# Swapping side chains on a minibinder for a bacterial tRNA deaminase

The surface this binder covers, on a bacterial tRNA-specific adenosine deaminase, centers on a helix with a mix of greasy and polar side chains. Neighboring strands, loops and other helical segments complete the site.

The target sequence: MSFAIPEPPGLSHEYWMSQAMTLAAAAGEFGEVPVGAVIVDSQGQVVSTGANRRQRDNDPTAHAEIIALRQAGQILGTWYLTECTLYVTLEPCPMCTGAILQARIKTLIYGTTDPKAGAMGTVINIPTSPAAFHRLEVIGGVLGEDCRAQLQGWFREHRQRAKEKFPQE

The starting binder, 71 residues long: QTLAEKLPGPFPEEFYIGLLINIMKSMGYSKEQRRRILDTLEERGISAKKLFANMTEEQLRAFIREVKENQ

Predicted complex (target, then binder):
């Protein structure tokens, strides 16, 4: 598919997930697992963005969600993000789910499931557990196949380069 | 009409890098070619955000080709 400038109404979940995927693409080009995030307020305005930076920052906590949450707090002048929606291309892990709950995010929307660490229902379900001190709305599968393909394509290319550089017997 | 006038804002530089990557993929450039182009833009202090603010898609594609050809 050729590049296209998005002209959506700016309120659909698919529109915002496509913006998160654009951030993920940038992360992937720089050697990060391609995960992107966008935080949007109740007025439909972008508050902050994030993309995976674990490798580049040597920071095991530098997931897209964490970066976006920290920036939102700084931009809004509050840790209390009760009217915000967080879009992320990959189902949050336990660390990020905890951060999302601490931030009092109203709605978490994710693209594809994470079979290794997904904490919104795939491996465990933190939002419905007794540990969830905040009611979080969770919607998965928004552009799910596109988000999955983006990740799989990146891992496929990464695995091929590893084989070419370090051939196995 | 510039490419940025078609987008809601504000978005950070990283988002525009992502858009640029998608354009370069549509132009058939390999990952190595895209990386060299991005490195060249960084070395020259050229912001992706400013490219989108000042160019049509046709102008941007032409600019990308010039950057690649002058490597």
């Amino acid at each position: 598919m050729s590049f296209a400038i998005p002209e959506p109404p700016g309120l659909s979940h698919e529109y915002w997930m496509s913006q998160a995927m654009t951030l993920a693409a940038a992360a992937g080009e720089f050697g990060e697992v391609p995960v992107g995030a966008v935080i949007v307020d109740s007025q439909g305005q972008v508050v902050s963005t994030g993309a995976n930076r674990r490798q580049r920052d040597n920071d095991p906590t530098a997931h897209a969600e964490i970066i976006a949450l920290r920036q939102a707090g700084q931009i809004l002048g509050t840790w209390y993000l009760t009217e915000c929606t967080l879009y992320v291309t990959l189902e949050p892990c336990p660390m990020c789910t905890g951060a999302i709950l601490q931030a009092r995010i109203k709605t978490l929307i994710y693209g594809t499931t994470d079979p290794k660490a997904g904490a919104m229902g795939t491996v465990i379900n933190i939002p419905t557990s007794p540990a969830a001190f905040h009611r979080l709305e969770v919607i998965g599968g928004v552009l799910g196949e596109d988000c999955r393909a983006q990740l799989q394509g990146w891992f496929r290319e990464h695995r091929q380069r590893a084989k070419e550089k370090f051939p196995q017997e | 009409q510039t490419l940025a006038e078609k987008l809601p804002g504000p978005f950070p530089e990283e988002f525009y890098i992502g858009l640029l990557i998608n354009i370069m993929k549509s132009m058939g450039y390999s990952k190595e070619q895209r990386r060299r182009i991005l490195d060249t833009l960084e070395e020259r202090g050229i912001s992706a955000k400013k490219l989108f603010a000042n160019m049509t898609e046709e102008q941007l594609r032409a600019f990308i080709r010039e950057v690649k050809e002058n490597q």

Nothing here has been tested at the bench, so all structures and outcomes are computed predictions. Each variant is compared with the working design, the best one so far.

## L7N, E14R, I23V and R34M

What happens when the binder takes L7N, E14R, I23V and R34M together? It ranks far worse, with no reliable pose. In the starting binder, E14 forms a salt bridge with target R56, and R34 forms one with target E29. Losing these pairings and putting arginine near arginine could be costly, though the other swaps may contribute.

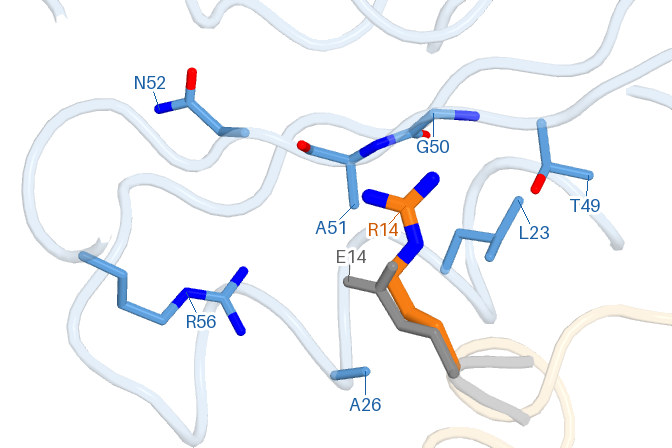
Binder E14R near target L23 and R56, overlaid on the earlier pose, with the old side chain gray, the new one orange and target residues blue. Throughout, dashed lines are the polar contacts of just the one model drawn; the discussion ignores those that don't recur across predictions.

## L3I, G9S, I21D and R61Y

How do L3I, G9S, I21D and R61Y fare? This variant ranks far worse and cannot be placed confidently. Of the original residues, only I21 has steady contacts, resting against target A26 and E29. Aspartate would put a negative charge beside that glutamate, a plausible but unisolated cause.

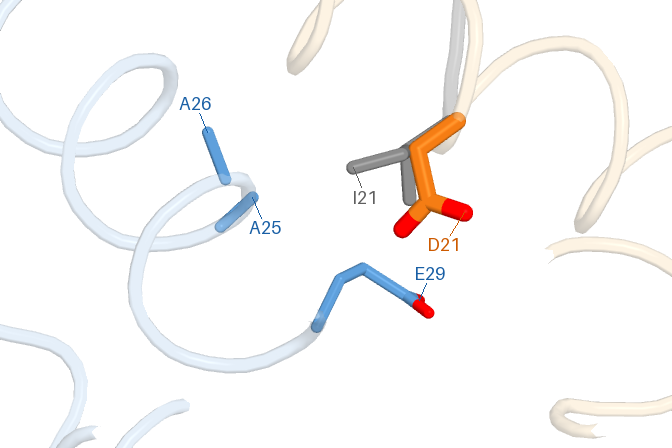
Binder I21D near target A25, A26 and E29, overlaid on the earlier pose.

## F15I, G18F, L19M and E57A

What about F15I, G18F, L19M and E57A? The set is predicted to destabilize the complex greatly, leaving the pose uncertain. Binder F15 lies across target Q19, T22 and L23, G18 grazes T22 and A26, and both L19 and E57 meet target F3. Reshaping so much of the contact face may spoil the fit.

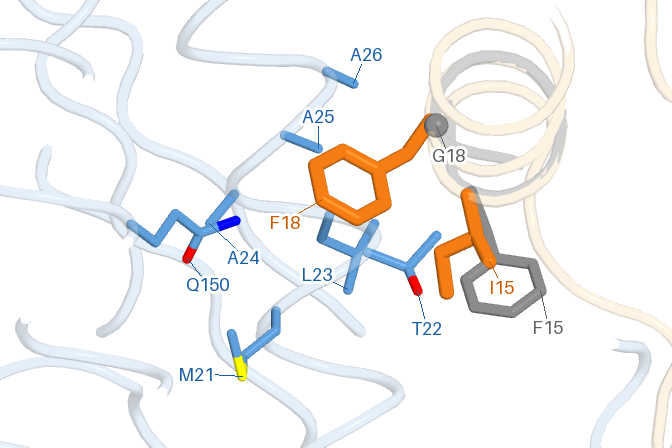
Binder F15I and G18F near target T22, L23 and A26, overlaid on the earlier pose.

## L7Y

What does L7Y do in the binder's opening loop? It ranks better and becomes the working design. Leucine leans on target P6, whereas tyrosine lies against Q19, where its flat ring may suit the amide. Binder F11 also picks up target T49, although binder P8 loses its contact with target Y15.

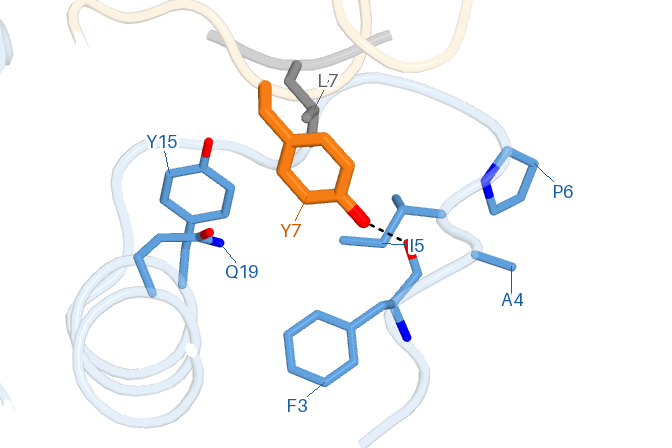
Binder L7Y with target P6, Y15 and Q19.

## G18W

How does the first helix respond to G18W? The variant ranks far worse, and no dependable pose emerges. Binder G18 sits just within reach of target T22 and A26. Glycine probably lets the helices approach closely, leaving no room for a ring, which also fits the earlier variant containing G18F.

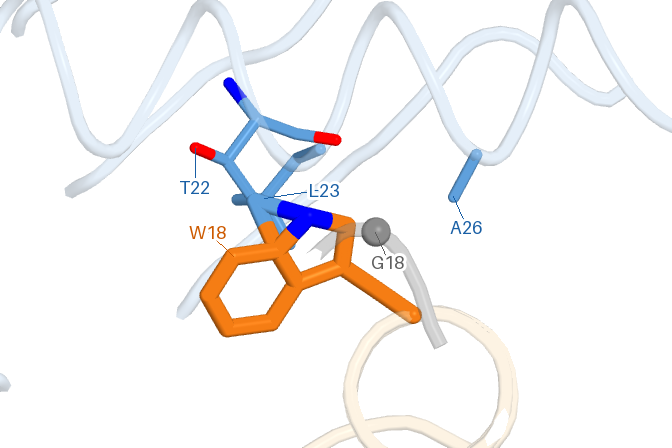
Binder G18W with target T22, L23 and A26.

## R35H

Does R35H matter in the second helix? The ranking is essentially unchanged, so the working design keeps R35. Arginine only brushes target E29, while histidine hydrogen-bonds to it and nestles against E29 and F30. These added contacts bring no clear predicted benefit.

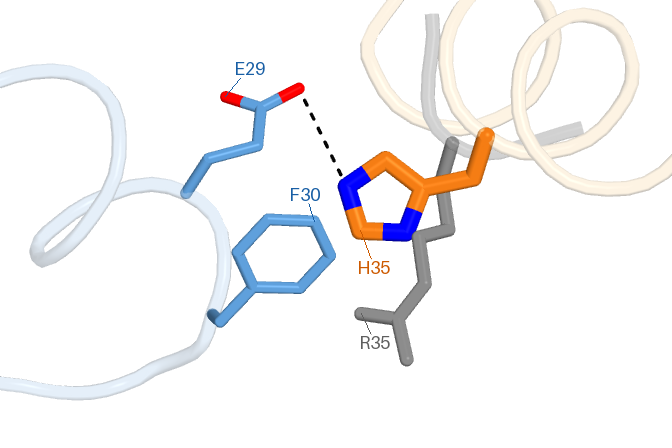
Binder R35H with target E29 and F30.

## F15I, L19D, K31Y and E57D

Where do F15I, L19D, K31Y and E57D leave the binder? It ranks far worse, with no trustworthy placement. The swaps remove the F15 ring and put a charge where L19 meets target T22. They also remove K31, which pairs with target E157 but sits near the like-charged R161. Any of these changes could contribute.

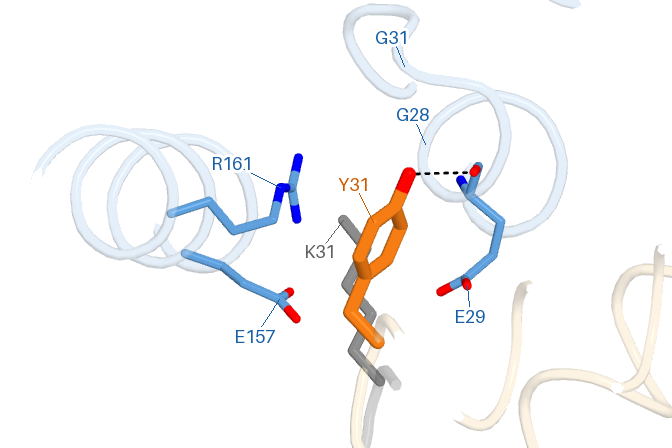
Binder K31Y with target E29, E157 and R161.

## P12A, E14K, L19Y and L38R

What comes of P12A, E14K, L19Y and L38R? Together they are predicted to destabilize the complex severely, and the pose is unresolved. Binder P12 rests on target T49, L19 on T22, and L38 lightly on E29 and F30. E14K again reverses the charge facing target R56, a likely liability, though never tested alone.

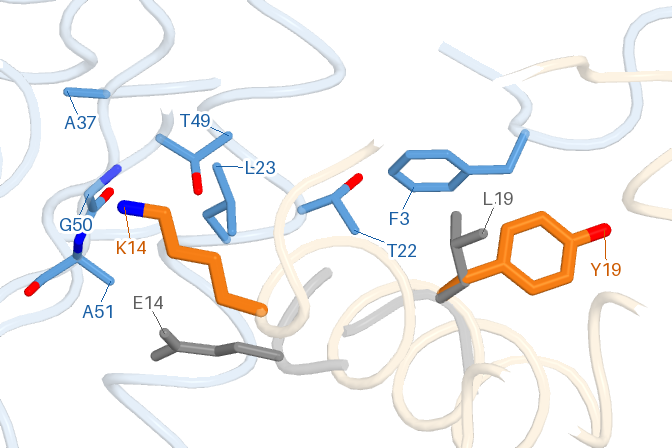
Binder E14K and L19Y near target F3, T22 and L23, overlaid on the earlier pose.

## F11S

What is the effect of F11S? This single swap ranks far worse and leaves no convincing pose. Binder F11 spans target Q19, V46 and T49, linking the helix to the neighboring loop and strand. Serine is probably too small and polar to cover that patch.

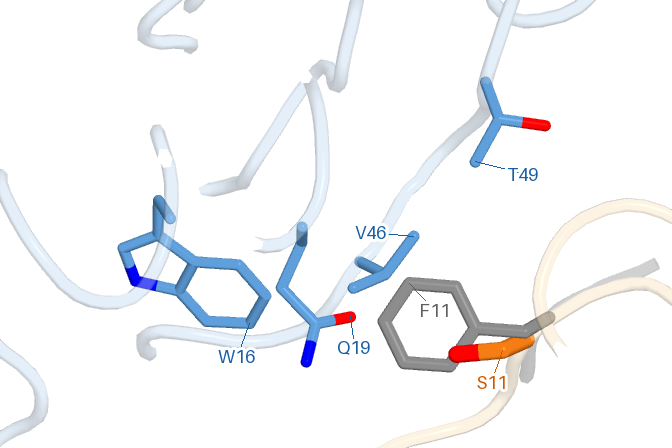
Binder F11S with target W16, Q19, V46 and T49.

## L19I

Does the target distinguish the isomers in L19I? Apparently so, as the variant ranks worse. Both binder side chains press against target T22, so the contacts do not explain the difference. Isoleucine branches nearer the backbone and may suit the helix less well.

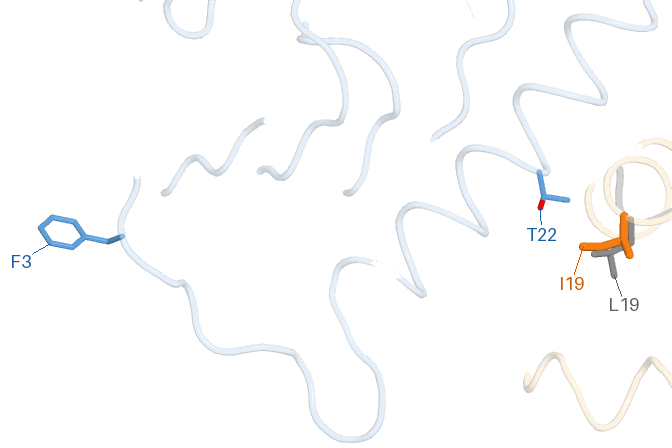
Binder L19I with target F3 and T22.

## Y7T

How does Y7T compare? It is predicted to destabilize the complex. Binder Y7 reaches target Q19, whereas threonine finds no lasting partner. Since leucine also trails tyrosine here, reach and a broad ring both seem useful.

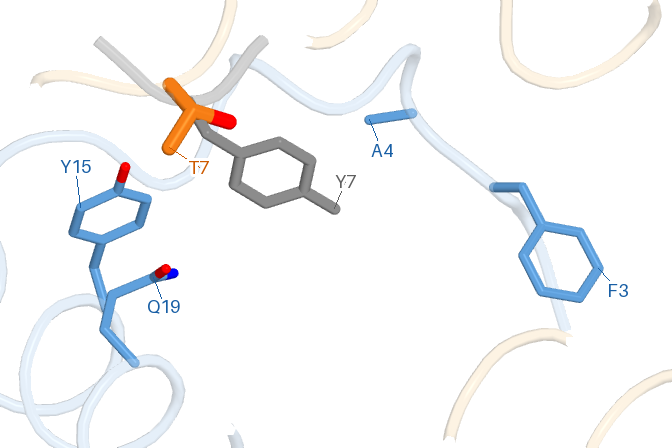
Binder Y7T with target Y15 and Q19.

## F11H

What follows from F11H, one ring for another? The design ranks worse. Histidine only skims target Q19 and V46 and loses T49, although binder R35 gains a hydrogen bond to the backbone of target E29. Alongside the serine result, this suggests the patch prefers a large, nonpolar ring.

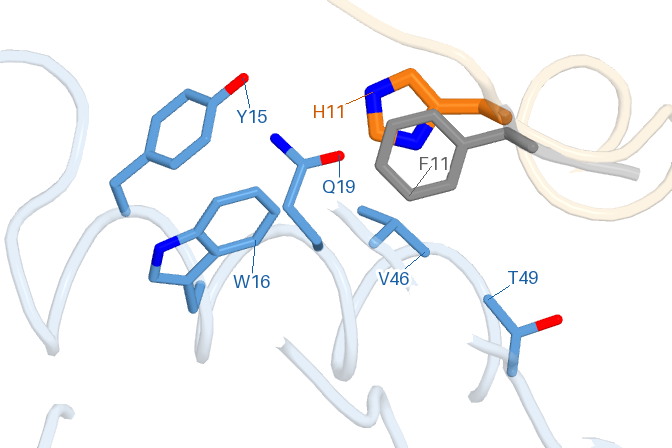
Binder F11H with target Q19, V46 and T49.

## F15L

And F15L, in the first helix? This variant ranks worse. Leucine still meets target Q19, T22 and L23, but the binder shifts. Its F11 loses target T49 and its I17 loses F30, while its N22 gains a hydrogen bond to target T22. The phenylalanine may therefore help seat its neighbors.

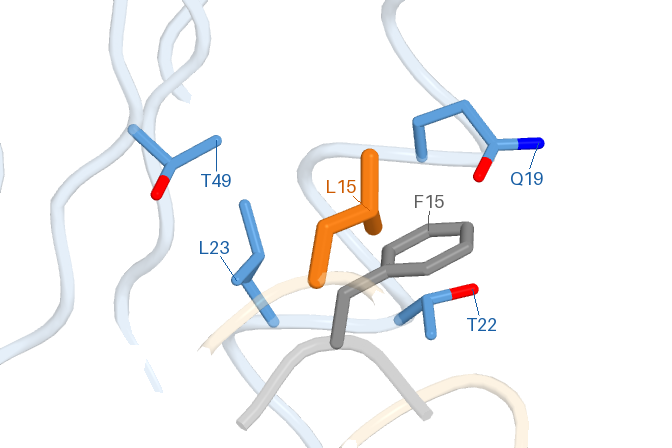
Binder F15L with target Q19, T22, L23 and T49.

## R35L

What does R35L bring? It is predicted to stabilize the complex and joins the working design. Leucine settles against target E29, which arginine only grazes. Histidine also makes contact without a gain, so contacts alone do not explain this. Leucine's nonpolar shape and liking for helices may help.

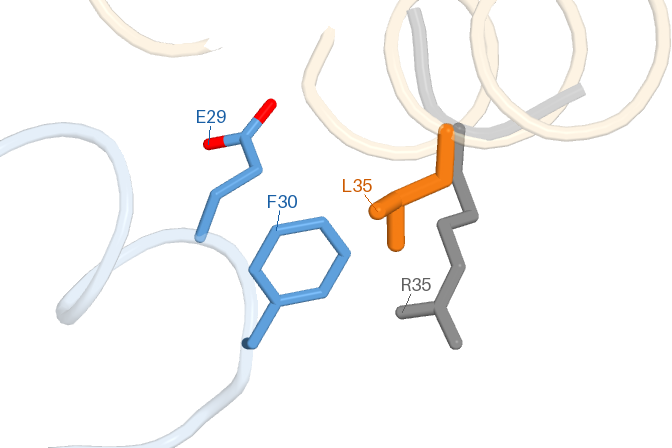
Binder R35L with target E29 and F30.

## P12G, N22L, K25R and F52M

How does the binder do with P12G, N22L, K25R and F52M? It ranks better, and all four carry forward. Binder L22 sits firmly on target T22 and A25, which asparagine only brushes, and R25 comes just within reach of target E29. G12 gives up proline's contact with target T49, while position 52 has no steady contact either way. The leucine is a plausible contributor, but no variant isolates it.

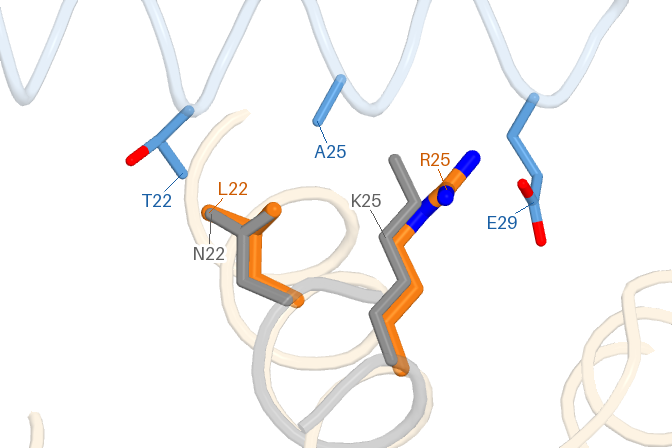
Binder N22L and K25R with target T22, A25 and E29.

## K6Q

What changes with K6Q? The variant ranks better and becomes the working design. Lysine grazes target Y15 and glutamine has no steady contact, so the effect is probably indirect. Binder P8 now meets target L11, G9 forms a backbone hydrogen bond with target V46, and L38 rests on target F30.

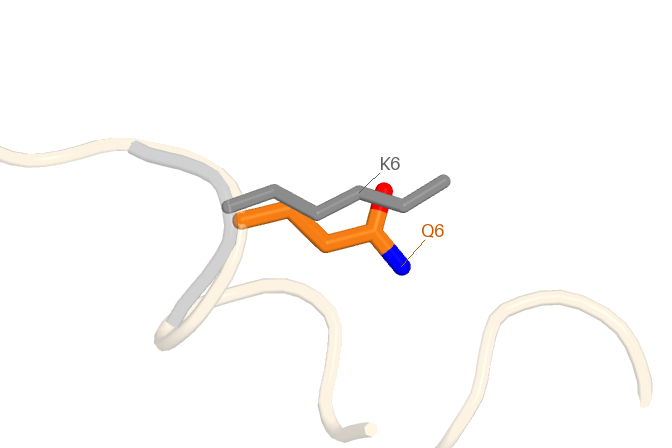
Binder K6Q, with no target residue close enough to draw.

## The resulting design

The best design overall carries K6Q, L7Y, P12G, N22L, K25R, R35L and F52M. It ranks far better than the start, and its interface is predicted with confidence.

Its sequence: QTLAEQYPGPFGEEFYIGLLILIMRSMGYSKEQRLRILDTLEERGISAKKLMANMTEEQLRAFIREVKENQ

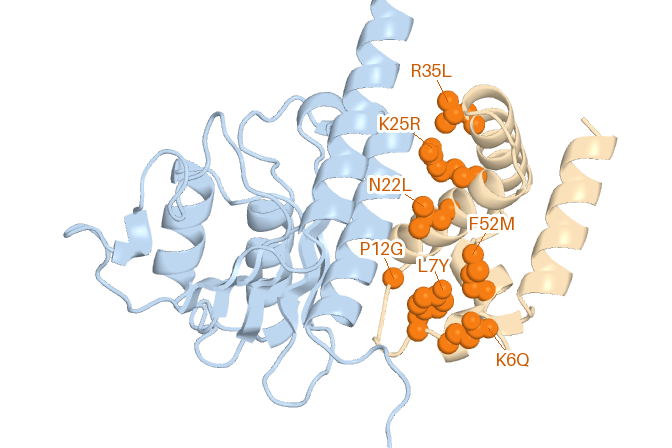
The final complex, with the target pale blue, the binder pale orange and the side chains that differ from the start as orange spheres.

## What this target wants

The predictions favor aromatic side chains around target Q19: binder Y7 against it, F11 extending to V46 and T49, and F15 covering T22 and L23. Between Y7 and F11, the binder's loop makes backbone hydrogen bonds to target Y15 and V46.

Along the target helix, they favor close nonpolar packing. Binder G18 stays tiny, L19 and L22 flank target T22, I21 and L35 meet E29, and I17 and L38 meet F30. The modelled salt bridges from binder E14 to target R56 and from binder R34 to target E29 look worth keeping, though neither is tested alone.

The predictions argue against bulk at binder position 18, smaller replacements for the rings at 7, 11 and 15, and isoleucine at 19. More tentatively, they disfavor a positive charge at 14 and acidic residues at 19 or 21.